User: What surface does this minibinder cover on its target, a restriction endonuclease?

Target: MHKMTKATAIPQSVKVVVWARDNHQCVICGSPAGAPVAHVVRRSQGGKGIEQNIVTLCPLCHRLYDEGPLRDRERIYVRLVTHMKAFYPDWNREDMIYRKGAISC

Starting binder: SLEEYMELAREFLELIEKESGLEFTEEQIERAMKELREYIEKNPEALKSPEGRKKPMIRFILQAARKAAKENGKKFSHEALKDLLEFVHERLSQ

This is the structural model for those sequences.
Amino acid sequence: MHKMTKATAIPQSVKVVVWARDNHQCVICGSPAGAPVAHVVRRSQGGKGIEQNIVTLCPLCHRLYDEGPLRDRERIYVRLVTHMKAFYPDWNREDMIYRKGAISC
Amino acid sequence: SLEEYMELAREFLELIEKESGLEFTEEQIERAMKELREYIEKNPEALKSPEGRKKPMIRFILQAARKAAKENGKKFSHEALKDLLEFVHERLSQ
């Protein structure tokens, strides 16, 4: 398994914590059909599979965030970051990104 | 009330110790409790709603659990962490 694939995959342990953290609901719309499998910083951009970068979204909000119009994706991003900062005050985008050969981990 | 909220936070620290086998020092407990109290004192509206009360407590639990795991080199059970967060939702929804 490539290191980036491993670093961006979501362990089951992270999913259980995120599910409980987000009160079993999509953090955007409140739907109980959410799943704790959405990367705040996208996996394709090196987004890590750590609890600080994983959030619960329902299928509709998840697709909108992945494939929707730029305006909608940007609006959702701001709301997700606000949500994450409520739990992780030092949250920042750079820390969520896997970088090969990074010195600090 | 603030004092009831802080007592609940102390109960959660005790549960973390029980589940992880870690014993927090008095200094660690005092620091964690002080940080939470100061946050609520700066944001007193937090205690006025269930959502306002939940987030600082969840943050407190997540930070304490992470510190315990790091300092002891011991993995805190993710099922135990899940149960603690579920208790927050149950206890603070009222």
């Amino acid at each position: 398994m490539h290191k980036m694939t491993k670093a961006t995959a979501i362990p089951q342990s992270v999913k259980v914590v995120v599910w409980a953290r987000d009160n079993h609901q999509c953090v955007i719309c409140g739907s109980p059909a959410g799943a704790p499998v959405a990367h705040v910083v996208r996996r394709s951009q090196g987004g890590k599979g750590i609890e600080q970068n994983i959030v619960t979204l329902c299928p509709l909000c998840h697709r909108l965030y992945d494939e929707g119009p730029l305006r909608d994706r940007e609006r959702i991003y701001v709301r997700l970051v606000t949500h994450m900062k409520a739990f992780y005050p030092d949250w920042n985008r750079e820390d969520m990104i896997y970088r090969k050969g990074a010195i600090s981990c | 009330s603030l004092e009831e909220y802080m007592e609940l936070a102390r109960e959660f620290l005790e549960l973390i110790e029980k589940e992880s086998g870690l014993e927090f020092t008095e200094e660690q407990i005092e620091r964690a409790m002080k940080e939470l109290r100061e946050y609520i004192e700066k944001n007193p509206e937090a205690l006025k709603s269930p959502e306002g009360r939940k987030k600082p407590m969840i943050r407190f639990i997540l930070q304490a659990a992470r510190k315990a795991a790091k300092e002891n080199g011991k993995k805190f059970s993710h099922e135990a962490l899940k149960d603690l967060l579920e208790f927050v939702h149950e206890r603070l929804s009222q």

Model: It covers two patches. The binder's fourth helix lies against target Ala86 to Pro89 and reaches Arg21, while its fifth follows the target from Ser13 to His24. All structures and outcomes here are computed, not measured.

User: Binder Leu81 rests against target Val17. Does Leu81→Lys hurt binding?

Model: No, it is predicted to help, and the change is kept. Lysine still touches Val17 and adds a salt bridge to target Glu51, probably gaining a charge pair while its hydrocarbon stem stands in for leucine.

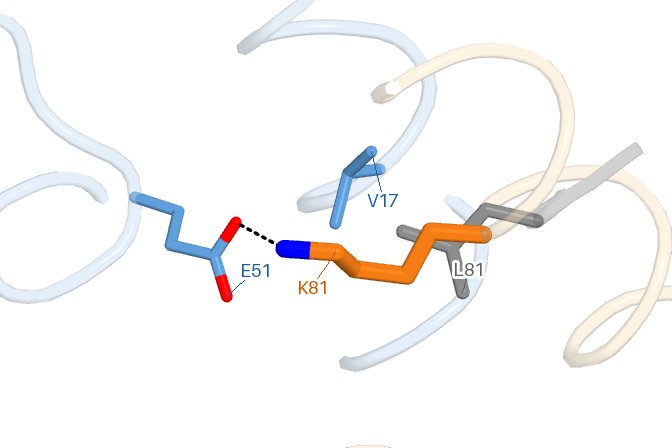
Leu81→Lys, with the old side chain gray, the new one orange, and target Val17 and Glu51 blue. Here and below, any dashes link polar atoms that lie close in one sampled model; only those that persist from model to model count as bonds in the text.

User: Binder Leu62 touches target Arg21, Phe87 and Tyr88. Should I prioritize Leu62→Ile?

Model: No particular reason; predicted binding is about unchanged, so leucine stays. Isoleucine fits the same neighbours. New contacts elsewhere, including a salt bridge from binder Arg66 to target Asp90, bring no evident benefit.

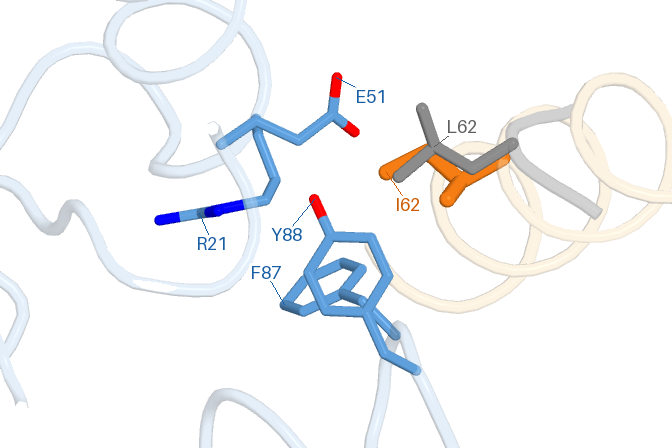
Leu62→Ile with target Arg21, Glu51, Phe87 and Tyr88.

User: Explain briefly how Leu62→Gln, among those same neighbours, changes binding.

Model: It erodes predicted binding severely. No reliable bound arrangement emerges, but since leucine and isoleucine both serve, a polar amide probably suits this aromatic patch poorly.

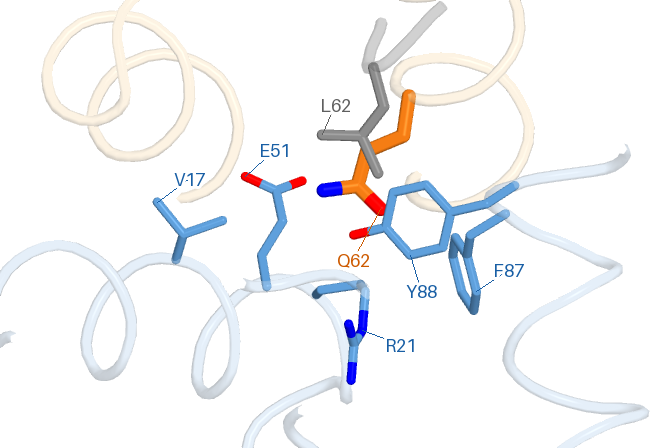
Leu62→Gln with target Val17, Arg21, Glu51, Phe87 and Tyr88.

User: Binder Lys81 meets target Val17 and Glu51. If we swap in Lys81→Glu, does the binder hold on any differently?

Model: Yes, it is expected to lose much of its hold, and its placement becomes uncertain. Repulsion from target Glu51 likely replaces the salt bridge.

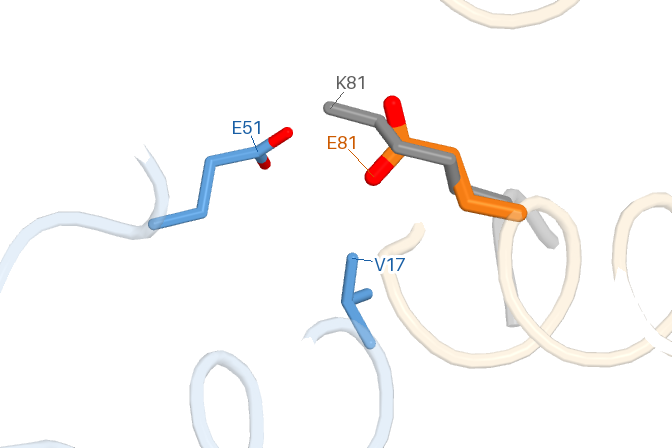
Lys81→Glu beside target Val17 and Glu51.

User: Binder His78 touches target Ser13 and Val17. Does His78→Tyr, together with Lys81→Glu, improve on the best design so far?

Model: No, predicted binding declines sharply, with no dependable structure. Glu81 alone already does that, so tyrosine's effect is unknown.

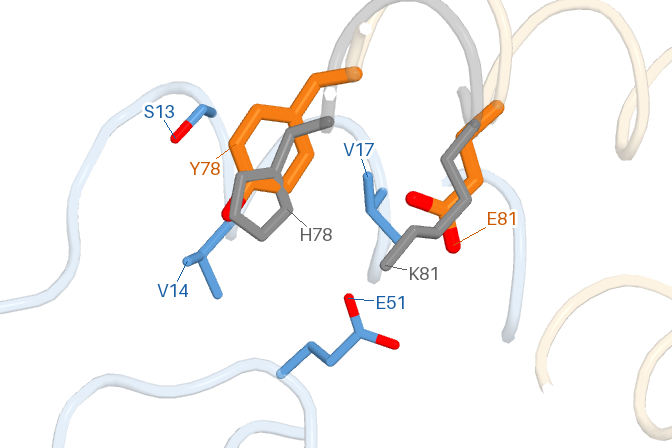
His78→Tyr and Lys81→Glu with target Ser13, Val14, Val17 and Glu51.

User: Binder Leu85 sits against target Ala20 and Arg21. Does Leu85→Met hurt binding?

Model: Yes, it hurts predicted binding badly. Methionine keeps both contacts and reaches target Val17, but binder Lys81 and Lys82 lose that valine. The longer side chain may crowd its neighbours.

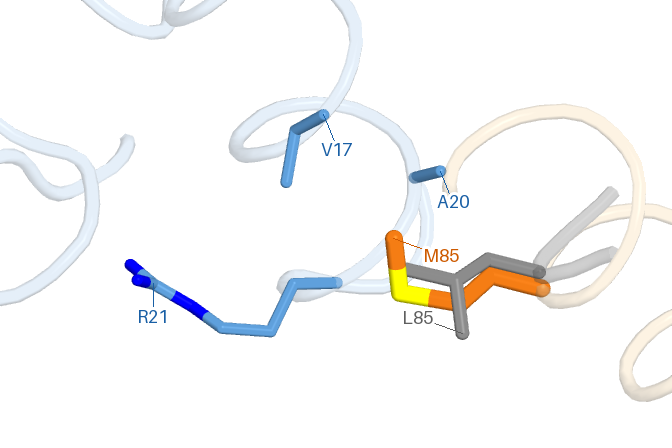
Leu85→Met with target Val17, Ala20 and Arg21.

User: Binder Lys55 leans on target Phe87. Should I prioritize Lys55→Gly?

Model: No, deprioritize it; computed binding falls steeply, and the candidate cannot be placed reliably. Glycine removes the side chain covering Phe87, and its flexibility may also loosen the fourth helix.

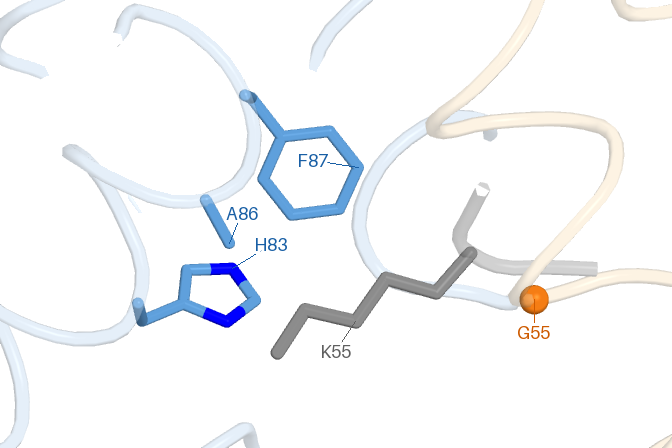
Lys55→Gly near target His83, Ala86 and Phe87.

User: Binder His89 hydrogen-bonds to the target's Ala20 backbone and Asn23, and touches His24. How does His89→Phe change binding?

Model: It greatly erodes predicted binding, leaving no trustworthy arrangement. Phenylalanine's ring cannot make those hydrogen bonds, which is the likely cause.

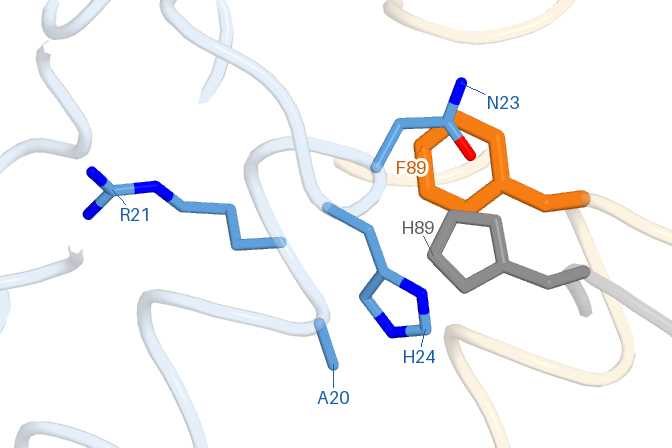
His89→Phe with target Ala20, Arg21, Asn23 and His24.

User: The binder's own Glu51 grazes target Asn23, and its Lys82 contacts target Val16 and Val17. With Glu51→Gln and Lys82→Ala, does it hold on differently?

Model: Yes, it is predicted to hold on better, and both changes carry forward. Gln51 hydrogen-bonds to Asn23, Ala82 retains both valines, and binder Arg66 pairs with target Asp90. Small, helix-favoring alanine may suit that nonpolar spot, but neither change can be credited alone.

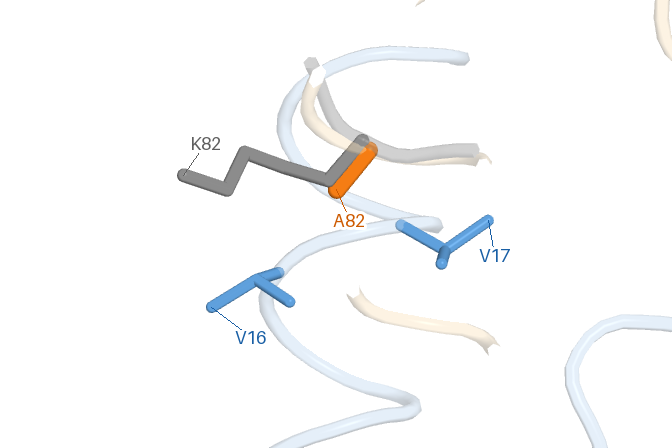
Lys82→Ala beside target Val16 and Val17.

User: Binder Leu62 still touches target Arg21, Phe87 and Tyr88. Does Leu62→Ile now improve on the best design so far?

Model: No, modelled binding is on a par, so leucine remains. Those contacts persist, while binder Arg66 gains target Tyr88 and binder Gln51 loses its hydrogen bond. Either branched hydrophobic residue seems adequate.

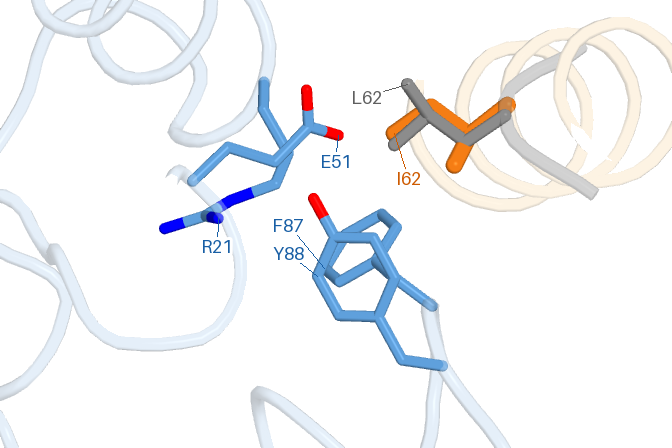
Leu62→Ile among target Arg21, Glu51, Phe87 and Tyr88.

User: Binder Glu86 touches target Ala20 and hydrogen-bonds to target His24. Does Glu86→Trp hurt binding?

Model: Yes, it is predicted to hurt. Tryptophan lies against His24 but loses the hydrogen bond and the Ala20 contact, suggesting that bulk cannot replace this polar pairing.

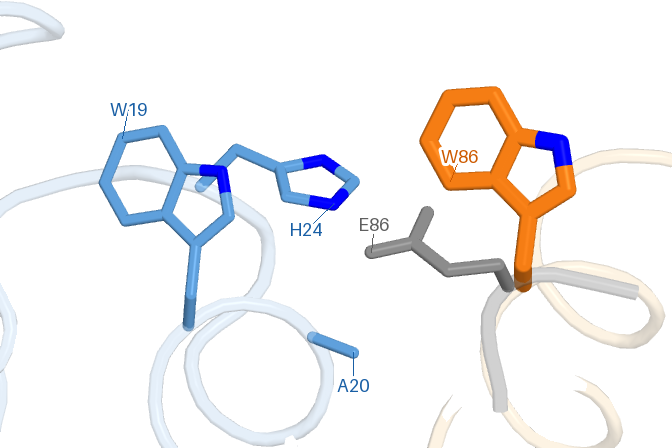
Glu86→Trp with target Trp19, Ala20 and His24.

User: Binder Arg59 hydrogen-bonds to the target's Ala86 backbone and rests on Phe87. Should I prioritize Arg59→Lys?

Model: No, deprioritize it; expected binding falls. Lysine touches both without that bond. Binder Gln51 also loses its bond to target Asn23, and binder Leu62 leaves target Tyr88. Arginine's guanidinium group apparently offers more than charge.

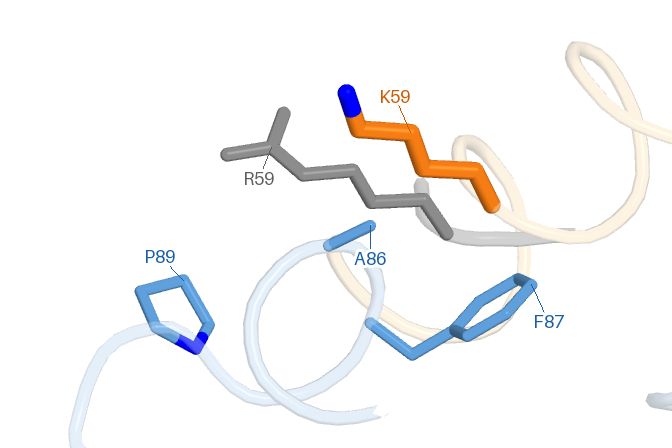
Arg59→Lys near target Ala86, Phe87 and Pro89.

User: Back at binder Leu85, against target Ala20 and Arg21, explain how Leu85→Ile changes binding.

Model: It boosts predicted binding and is kept. Isoleucine touches the same pair, while binder Arg59 gains target Pro89 and binder His89 loses target His24. These contacts do not clearly explain the gain; a compact shape may fit better than leucine or the longer methionine.

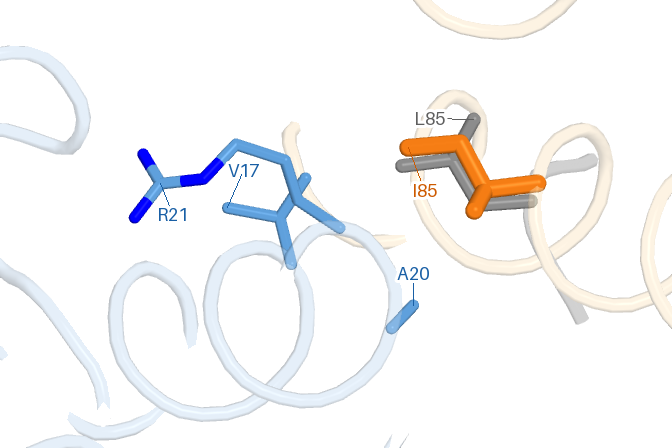
Leu85→Ile with target Val17, Ala20 and Arg21.

User: Binder His89 bonds to target Ala20 and Asn23, while binder Glu90 has no lasting contact. With His89→Asn and Glu90→Lys, does the hold differ?

Model: Yes, the modelled hold weakens. Asn89 keeps the backbone bond but loses Asn23, Lys90 finds no stable partner, and binder Ile85 loses target Arg21. Asparagine may be too short to bridge both partners, though Lys90 could also contribute.

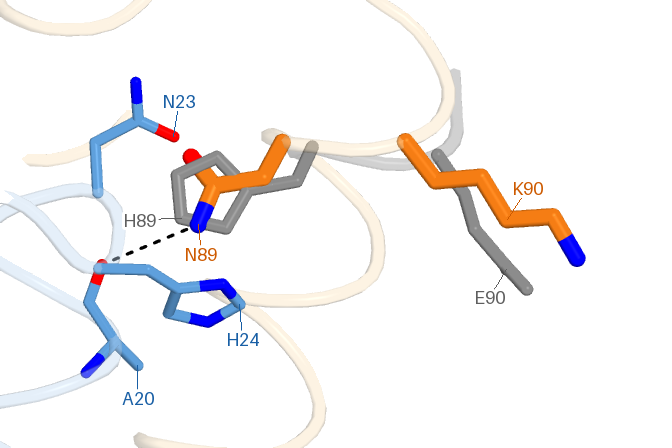
His89→Asn and Glu90→Lys with target Ala20, Asn23 and His24.

User: Binder Tyr39, in the second helix, makes no regular target contact, and binder Gln63 only brushes target Phe87 and Pro89. Do Tyr39→Phe and Gln63→Asn improve on the best design so far?

Model: No, predicted binding is comparable, and neither is kept. Neither new residue engages the target consistently, so both positions seem peripheral.

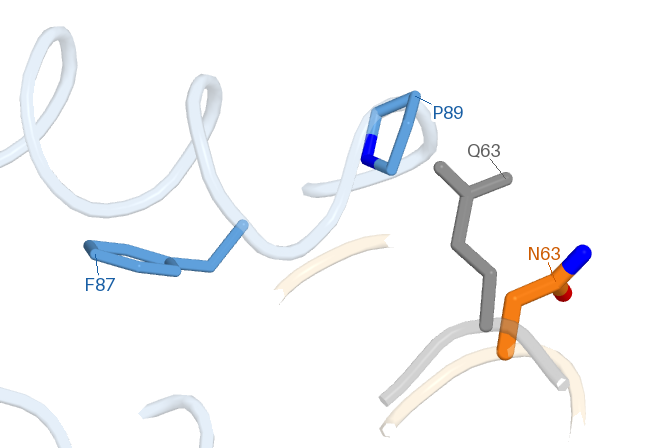
Gln63→Asn near target Phe87 and Pro89.

User: Binder His78 hydrogen-bonds to target Ser13 and touches Val17, while binder Lys81 pairs with target Glu51. Do His78→Tyr and Lys81→Ile hurt binding?

Model: Yes, they hurt computed binding. Tyrosine touches target Ser13, Val14 and Val17 without the hydrogen bond, and Ile81 has no lasting contact. The lost polar interactions probably matter, but their shares cannot be separated.

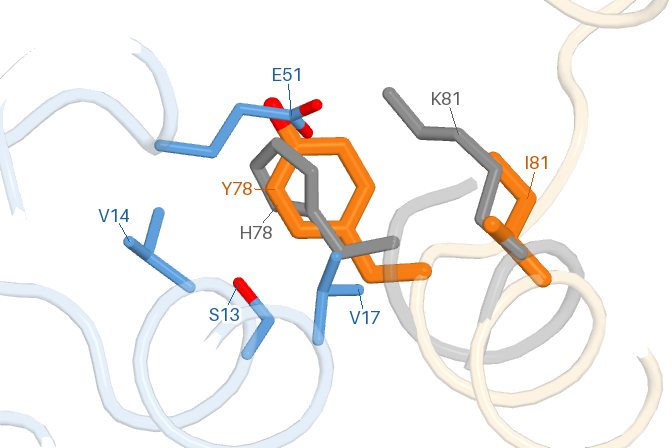
His78→Tyr and Lys81→Ile with target Ser13, Val14, Val17 and Glu51.

User: Binder Ala46, in the third helix, and Ser77, in a loop, lack stable target contacts. Should I prioritize Ala46→Leu with Ser77→Glu?

Model: No, deprioritize this candidate; predicted binding falls. Neither new residue settles against the target, so the contacts leave the decline unexplained.

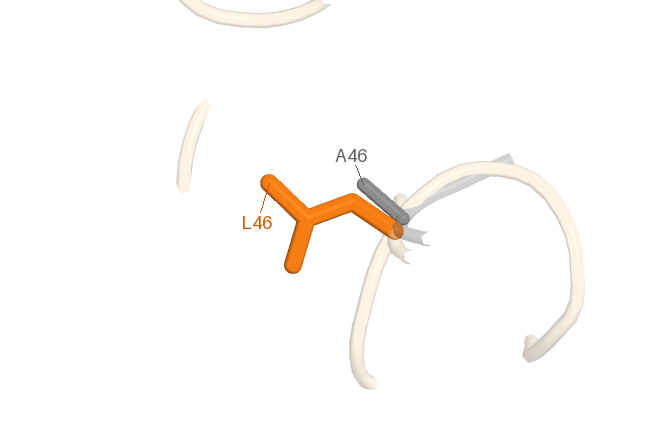
Ala46→Leu, with no target residue close enough to draw.

User: Which design comes out best overall?

Model: The one carrying Glu51→Gln, Leu81→Lys, Lys82→Ala and Leu85→Ile. It is predicted to bind far better than the start, with a confidently modelled interface.

Final binder: SLEEYMELAREFLELIEKESGLEFTEEQIERAMKELREYIEKNPEALKSPQGRKKPMIRFILQAARKAAKENGKKFSHEAKADLIEFVHERLSQ

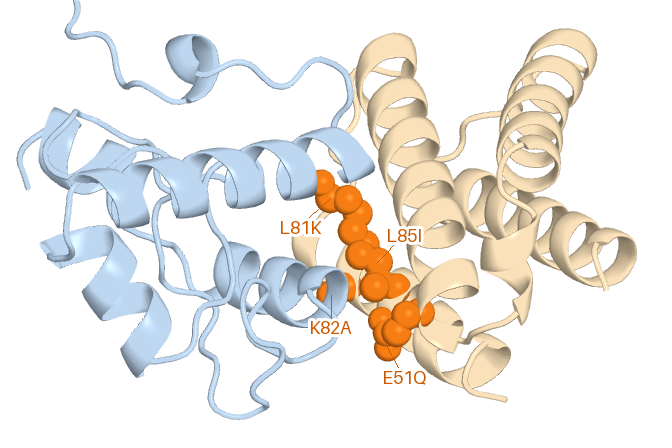
The final complex, with the target pale blue, the binder pale orange and side chains that differ from the start as orange spheres.

User: What does this target want from a binder?

Model: The predictions favor close nonpolar packing bordered by specific polar partners. On the binder's fourth helix, Lys55, Ile58, Arg59 and Leu62 gather around target Phe87. Arginine is preferred to lysine at 59, while leucine or isoleucine serves at 62.

On the fifth helix, they favor lysine at 81 opposite target Glu51 and isoleucine at 85 against target Ala20 and Arg21. Hydrogen bonds appear worth keeping from binder Glu86 to target His24, and from binder His89 to the target's Ala20 backbone and Asn23. Binder Gln51, His78 and Ala82 are supported only by paired changes.

The predictions argue most strongly against glycine at binder position 55, glutamine at 62, glutamate at 81, methionine at 85 and phenylalanine at 89, and less strongly against tryptophan at 86.